Fitting a minibinder to an anti-sigma factor antagonist

The site on this anti-sigma factor antagonist from Planctomycetota posed a problem of mixed chemistry. Greasy leucine, valine and phenylalanine side chains lay beside serines, threonines and exposed backbone, and a binder had to cover the former without stranding the hydrogen-bonding groups of the latter. All structures and binding effects here were computational predictions, not experimental measurements.

The target sequence: MADSSLSISDQSGVHVVGFRDNSILDVLTIQKIGRELYELVEKDGKLKIVLDFENVRFLSSQALGVLLTLKRKADKAGAAVVLARLRPELARVFKITNLDKMFAFFDSQDAALAHFGVQPAREEKK

The starting binder, 94 residues long: NEIEEFLRQEIRQLVRQIKNRLESEDAEDSEITRFLRSFLEILESFLDGEEDPEESAKRLERLLEENRDFLDEHPEIKEIILMAIFALAILAAN

The predicted pose of the binder on its target:
């Protein structure tokens, strides 16, 4: 049973990471999230990661620090990290701080998966 | 209220990191120490209640822009100022 603050699934070689906590305020939780994410990136230099923010209403500056470090580690390793389903109020903070230029954002999990060449489960309707 | 106090504590932690980095620098008048002192002055003005979060965020954004080449060479410091701007932007939005 997962005790982590993350839910992680593999969808055709793309790691889809969800956050169980809607407000990441605890330092130990932020550190735990950081370690789990860094391990994903360092495990395989060709990883594709979608961070799904659907449940996240608040992102602290320390959590941003983890994202910045993750992006730097991913770029070094050749991995890719994208963000999905940011709430409008959170996306606005990224925009006014010019942090929106450091990350790719998608409106849905399916859009993020399609970015990596992974088709939605409803592909047979094509 | 709870989120505001948490963010203020985050800014206090960033101040501590800046002070620790200044203590580890041997050169008294280097590009690193001049940047860190300017950065620290802005954060302490905010914490002392001399500026509101929006004003402090704008001062940090200007400091970041004025030192873009330096910060590109020091990503660990760049990350700290981005974290400070982010925290202040959240406070200003409330």
């Amino acid at each position: 049973m997962a005790d982590s603050s993350l839910s992680i699934s593999d969808q055709s070689g793309v790691h889809v990471v969800g956050f169980r906590d809607n407000s990441i305020l605890d330092v130990l939780t932020i550190q735990k999230i950081g370690r789990e994410l860094y391990e994903l990136v360092e495990k395989d230099g060709k990883l594709k990661i979608v961070l799904d923010f659907e449940n996240v209403r608040f992102l602290s500056s320390q959590a941003l620090g983890v994202l910045l470090t993750l992006k730097r580690k991913a770029d070094k390793a050749g991995a890719a990290v994208v963000l999905a389903r940011l709430r409008p109020e959170l996306a606005r903070v990224f925009k006014i701080t010019n942090l929106d230029k450091m990350f790719a954002f998608f409106d849905s999990q399916d859009a993020a998966l399609a970015h990596f060449g992974v088709q939605p489960a409803r592909e047979e309707k094509k | 209220n709870e989120i505001e106090e948490f963010l203020r504590q985050e800014i206090r932690q960033l101040v501590r990191q800046i002070k620790n980095r200044l203590e580890s620098e041997d050169a008294e008048d280097s590009e690193i120490t001049r940047f860190l002192r300017s950065f620290l002055e802005i954060l302490e003005s905010f914490l002392d209640g001399e500026e509101d979060p929006e004003e402090s965020a704008k001062r940090l954004e200007r400091l970041l822009e004025e030192n873009r080449d330096f910060l590109d060479e020091h990503p660990e410091i760049k990350e700290i100022i981005l974290m400070a701007i982010f925290a202040l932007a959240i406070l200003a939005a409330n």

The binder met the target with its first and fourth helices. Each mutant was built on the running best, initially the starting binder, and its swaps were carried forward only if it improved on that design.

In E2L+F86L, both swaps introduced leucine. The binder's Glu2, in the first helix, had only grazed target Leu25, while Phe86, in the fourth, had nestled among target Leu59, Ser60, Leu64, Val93, Phe94 and Leu99. Relative to the running best, the mutant was predicted to bind far worse. It had no reliable modelled placement. Leucine may have underfilled the ring's pocket, although the two swaps could not be judged separately.

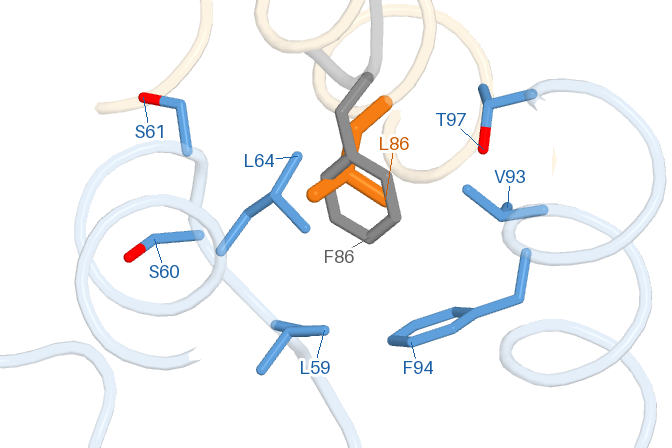
F86L near target Leu59, Leu64, Val93 and Phe94, with the old side chain gray, the new one orange and target residues blue. Dashes in these pictures mark polar contacts in a single prediction; some don't hold up in repeat predictions, and the text doesn't count them.

L82R+A89K put positive charges on the fourth helix, where Leu82 had rested against target Leu68 and Leu99, and Ala89 had brushed target Val93 and Thr97. In this variant, the predicted bond with the target was far weaker than in the running best. No dependable arrangement emerged. Burying charge against nonpolar surface is costly, and either swap could have incurred that cost.

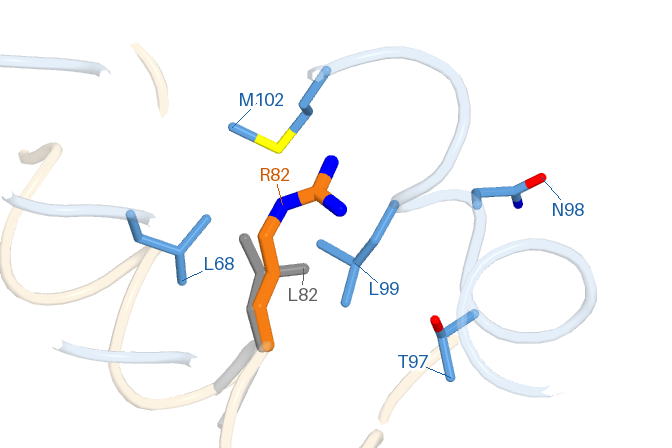
L82R, laid onto the earlier design's pose, near target Leu68, Leu99 and Met102.

L82M replaced the same leucine, between target Leu68 and Leu99, with an unbranched nonpolar chain. The models suggested that this variant bound less strongly than the running best. Its position on the target was uncertain, leaving no contacts to explain the loss.

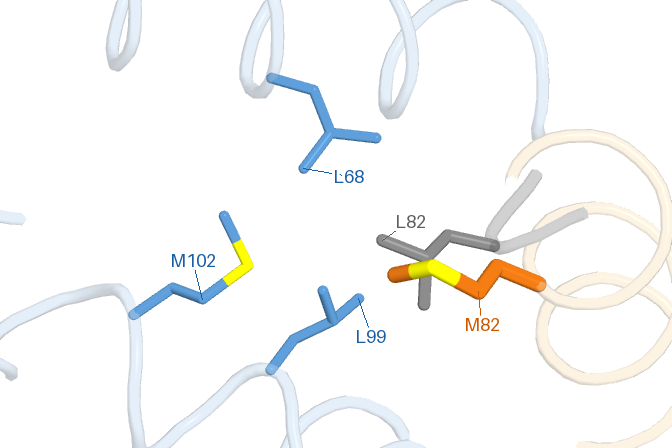
L82M beside target Leu68, Leu99 and Met102.

L64K changed the binder's own Leu64, a third-helix residue with no lasting target contact. The swap was predicted to have a roughly neutral influence on binding. Lysine made no lasting contact either, so the position probably lay too far from the interface to matter.

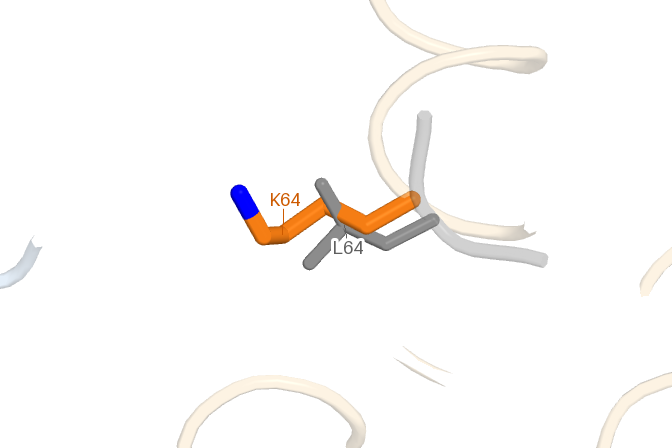
L64K, with no target residue close enough to be drawn.

K78F+A93L added nonpolar surface at opposite ends of the fourth helix, where neither Lys78 nor Ala93 had consistently touched the target. The mutant was predicted to bind better than the running best, and both swaps were kept. The binder's new Leu93 reached target Ile96, while Phe78 found no steady partner. Extending the hydrophobic contact was a plausible reason, but neither swap had been tried alone.

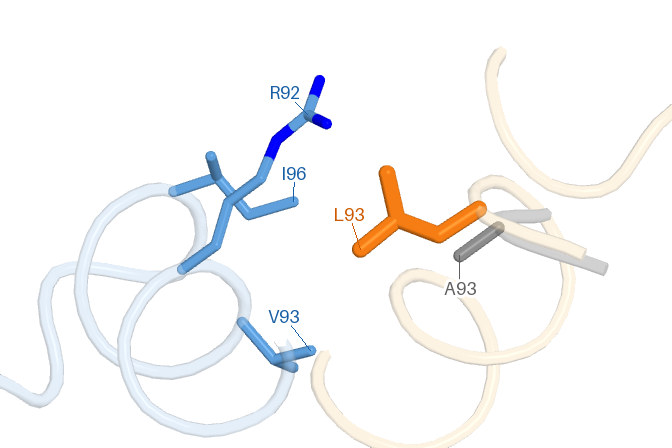
A93L beside target Arg92, Val93 and Ile96.

I3M altered a first-helix isoleucine that had leaned on target Phe58. The computed bond with the target was far weaker than in the running best. The mutant could not be placed with confidence. Perhaps the compact, branched isoleucine fitted against the ring in a way that flexible methionine could not.

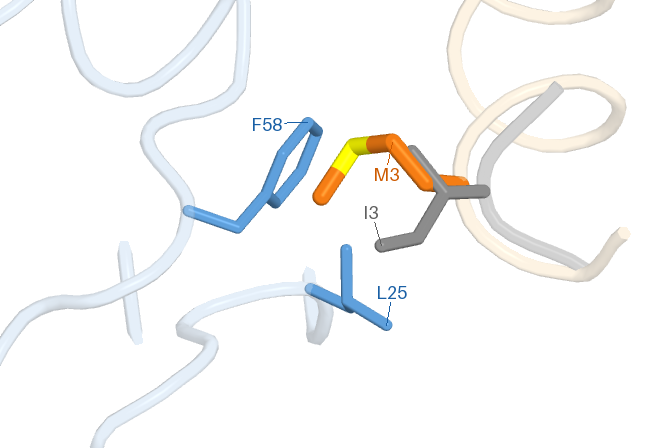
I3M, laid onto the earlier design's pose, near target Leu25 and Phe58.

E10Y+F86H changed both contacting helices. The binder's Glu10 had hydrogen-bonded to target Ser60 and Ser61 and to the backbone of Ser61 and Gln62, while Phe86 had occupied its nonpolar pocket. In the models, this variant seemed to bind far less strongly than the running best. No trustworthy complex resulted. Tyrosine lacks a carboxylate and histidine is more polar than phenylalanine, so either could have been responsible.

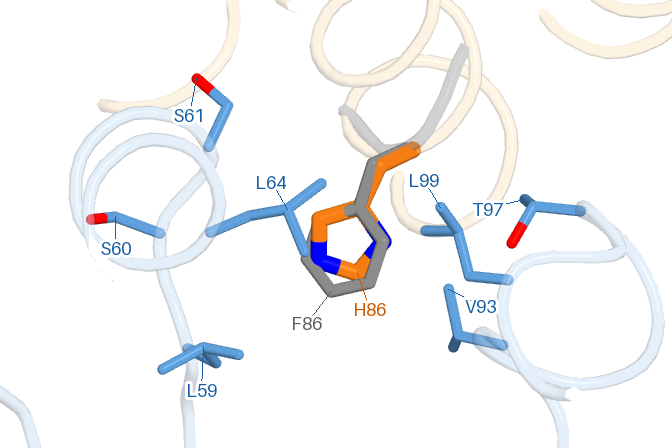
F86H, laid onto the earlier design's pose, near target Leu59, Leu64, Val93 and Leu99.

M83R replaced a fourth-helix methionine that had lain across target Ser61 and Gly65. The swap was predicted to disfavor binding. Arginine still touched Ser61 and hydrogen-bonded to its backbone, but the Gly65 contact disappeared, as did the packing of binder Glu79 on target Leu68. The new hydrogen bond apparently did not repay the lost packing.

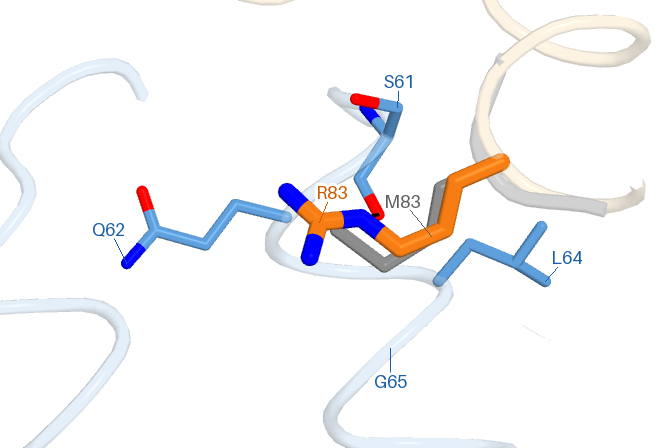
M83R beside target Ser61, Gln62, Leu64 and Gly65.

F86A removed the binder's ring from among target Leu59, Leu64, Val93, Phe94 and Leu99. Relative to the running best, the mutant was expected to bind far worse. The models gave no convincing placement. This single swap showed that the position mattered by itself, most likely because a methyl group left the pocket empty.

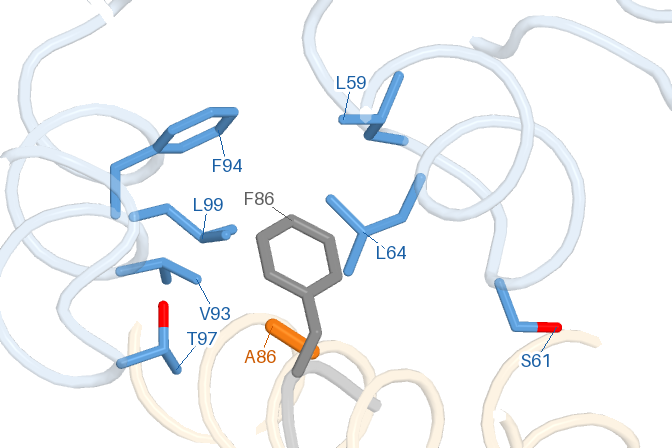
F86A among target Leu59, Leu64, Val93, Phe94 and Leu99.

I90M changed a fourth-helix residue that had touched target Phe58 and Val93. The predicted bond was about as strong as in the running best, and the swap was not kept. Methionine held both contacts and added target Leu90, while binder Leu93 shifted from target Ile96 to Glu89. The gains and losses may simply have cancelled.

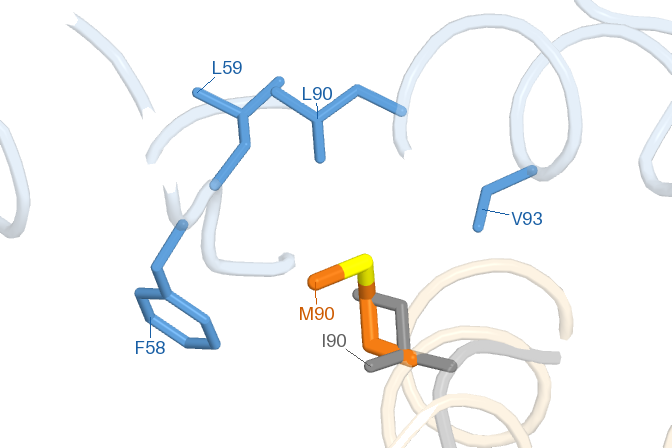
I90M near target Phe58, Leu59, Leu90 and Val93.

I85T placed a hydroxyl group where the binder's Ile85 had pressed against target Thr97. This variant appeared in the models to bind far less strongly than the running best. Its placement was unreliable. Although the partner was a threonine, the contact probably depended on nonpolar bulk, which the smaller side chain lacked.

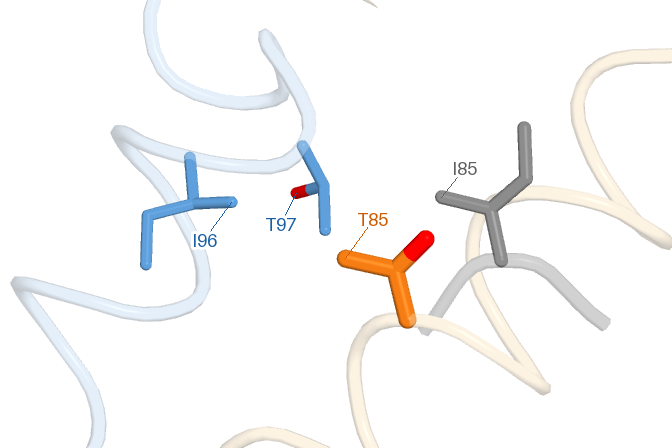
I85T beside target Ile96 and Thr97.

A89V enlarged a binder alanine that, in the running best, sat against target Ile96. The swap was predicted to disfavor binding heavily. No firm arrangement was found. Valine may have crowded a close approach between helices, and its branched side chain also suits a helix less well.

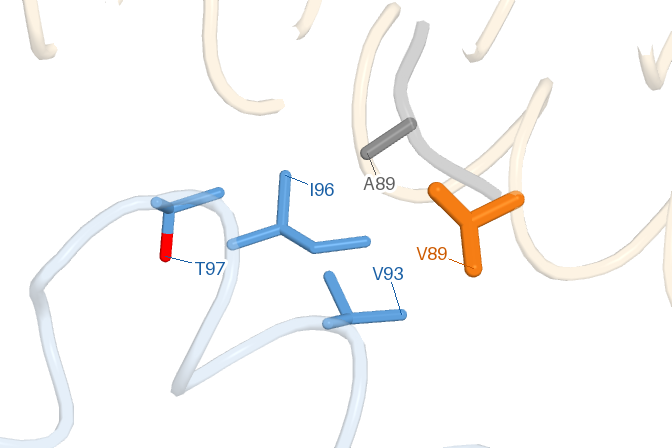
A89V near target Val93, Ile96 and Thr97.

M83A shortened the binder methionine that covered target Ser61 and Gly65. The mutant was predicted to bind far worse than the running best. It lacked a credible modelled complex. Together with the arginine result, this suggested that the flat surface at the glycine needed a long, uncharged side chain to cover it.

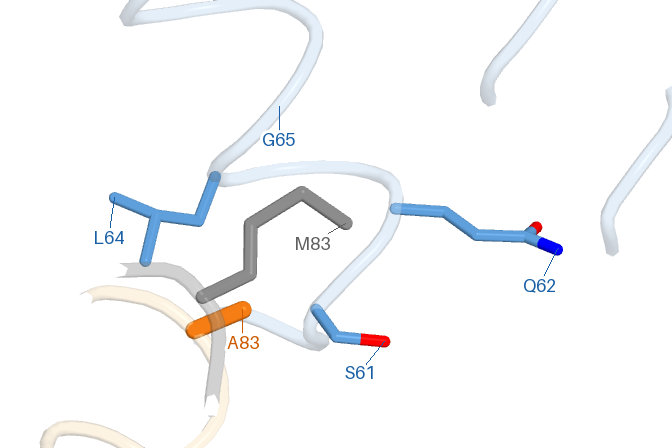
M83A beside target Ser61, Gln62, Leu64 and Gly65.

I3F+F6L moved an aromatic ring along the first helix. Ile3 had touched target Phe58, and Phe6 had touched target Leu25, Phe58 and Ser60. The computed bond was far weaker than in the running best. The binder's position became uncertain. Similar overall greasiness apparently could not substitute for shape, though either swap might have done the damage.

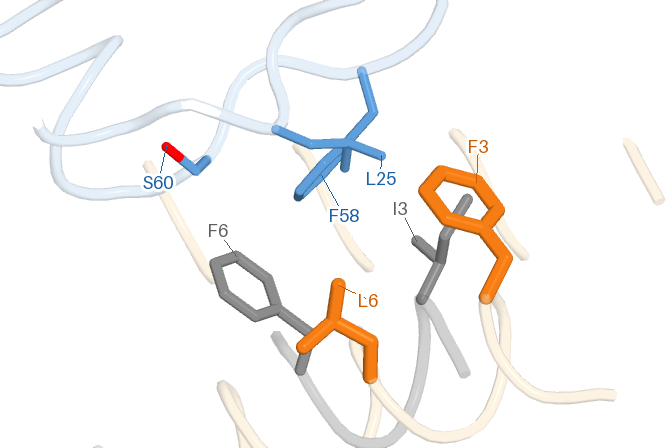
I3F+F6L near target Leu25, Phe58 and Ser60.

I90Q put an amide in place of the binder isoleucine beside target Phe58 and Val93. The models suggested that this variant bound more strongly than the running best, and it was carried forward. Glutamine preserved both contacts and hydrogen-bonded to the backbone of target Leu59, although binder Glu10 lost its hydrogen bond to target Ser60. Satisfying a backbone group, which neither isoleucine nor methionine side chains had done, probably explained the gain.

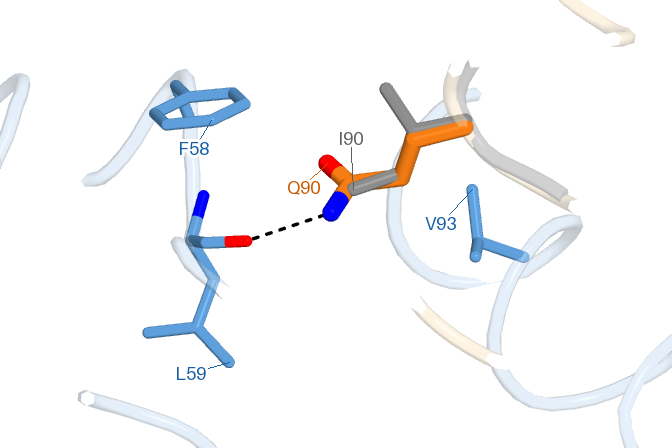
I90Q beside target Phe58, Leu59 and Val93.

L93G removed the binder side chain that had reached target Ile96. The swap was predicted to disfavor binding strongly. Glycine made no stable contact, and binder Leu82 and Ala89 lost touch with target Met102 and Ile96, respectively. Both the missing leucine and a looser helix end could have contributed.

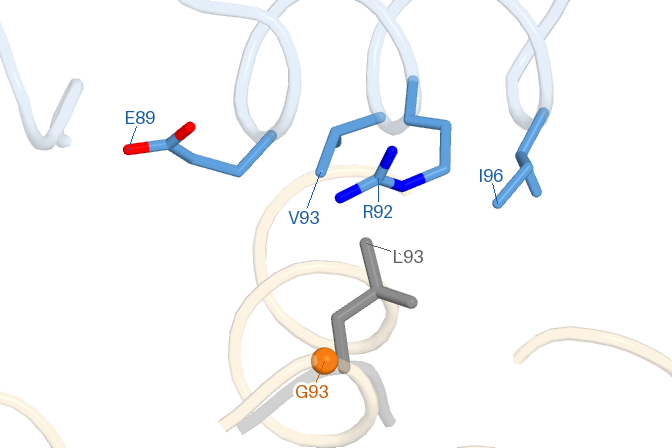
L93G near target Glu89, Arg92, Val93 and Ile96.

L82M was tried again, now alongside Phe78, Gln90 and Leu93, in a binder whose Leu82 touched target Leu68, Leu99 and Met102. Relative to the running best, the mutant was predicted to bind far better, and the swap was kept. Methionine retained Leu68 and Leu99, while binder Phe78 took over the contact with Met102. The flexible chain may have let that ring settle in, an option missing when position 78 was lysine. That would explain the opposite outcomes, although the other intervening swaps could also have mattered.

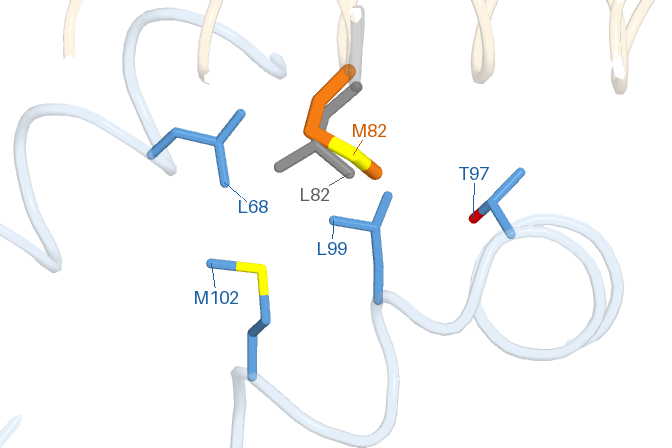
L82M among target Leu68, Thr97, Leu99 and Met102.

E10D shortened the binder glutamate that touched target Ser60 and hydrogen-bonded to Ser61 and the backbone of Ser61 and Gln62. The predicted bond with the target was weaker than in the running best. Aspartate held on to Ser61 but lost Ser60 and Gln62. Elsewhere, binder Phe86 gained target Leu90, and Phe78 left target Met102. The charge was unchanged, so shorter reach was the likely cause.

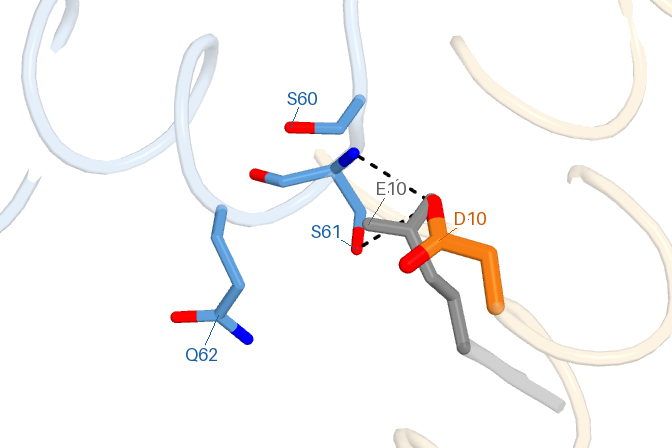
E10D beside target Ser60, Ser61 and Gln62.

F78L replaced the binder ring that now rested on target Met102. This variant seemed, by prediction, to bind far less strongly than the running best. Leucine kept no steady contact with the target. The ring probably supplied both the reach and the broad face that pairs well with methionine's sulfur.

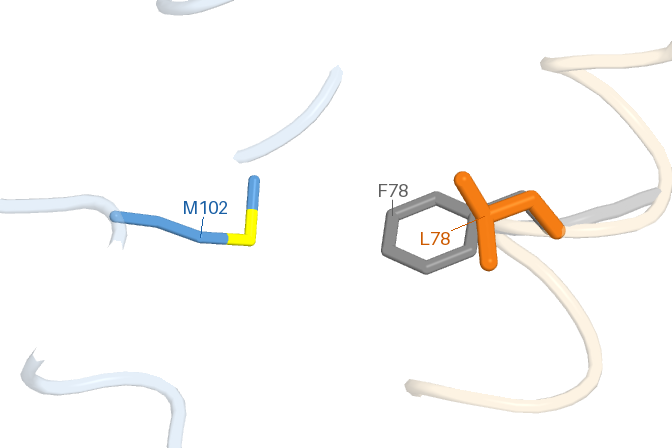
F78L near target Met102.

The best design overall carried K78F+L82M+I90Q+A93L. It had a confidently modelled interface and was predicted to bind far better than the starting binder.

Its sequence: NEIEEFLRQEIRQLVRQIKNRLESEDAEDSEITRFLRSFLEILESFLDGEEDPEESAKRLERLLEENRDFLDEHPEIFEIIMMAIFALAQLALN

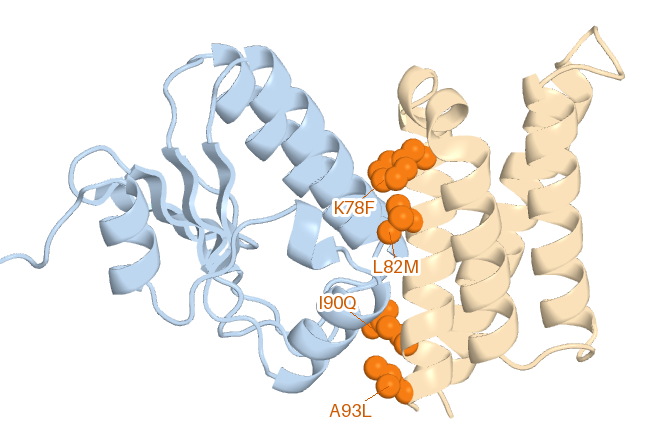
The final complex, with the target pale blue, the binder pale orange and side chains that differ from the start as orange spheres.

For this target, the predictions favored a closely fitted nonpolar strip along the binder's fourth helix. Phe86 filled the pocket lined by target Leu59, Leu64, Val93, Phe94 and Leu99. Around it, the preferred binder residues were a long, uncharged Met83 over target Gly65, a nonpolar Ile85 against Thr97, and a small Ala89 and larger Leu93 beside Ile96. Binder Phe78 suited target Met102, and Met82 was favored against target Leu68 and Leu99 only in the later background containing that ring. On the first helix, Ile3, Phe6 and Leu7 covered target Phe58.

Polar binder groups were favored where they could reach target backbone: Glu10 at Ser61 and Gln62, and Gln90 at Leu59. Binder Glu79 also formed a salt bridge with target Arg72, though its value was never tested. The predictions argued against adding charge to the nonpolar strip, shrinking its large side chains, enlarging Ala89, shortening Glu10, or assuming that one greasy residue could stand in for another.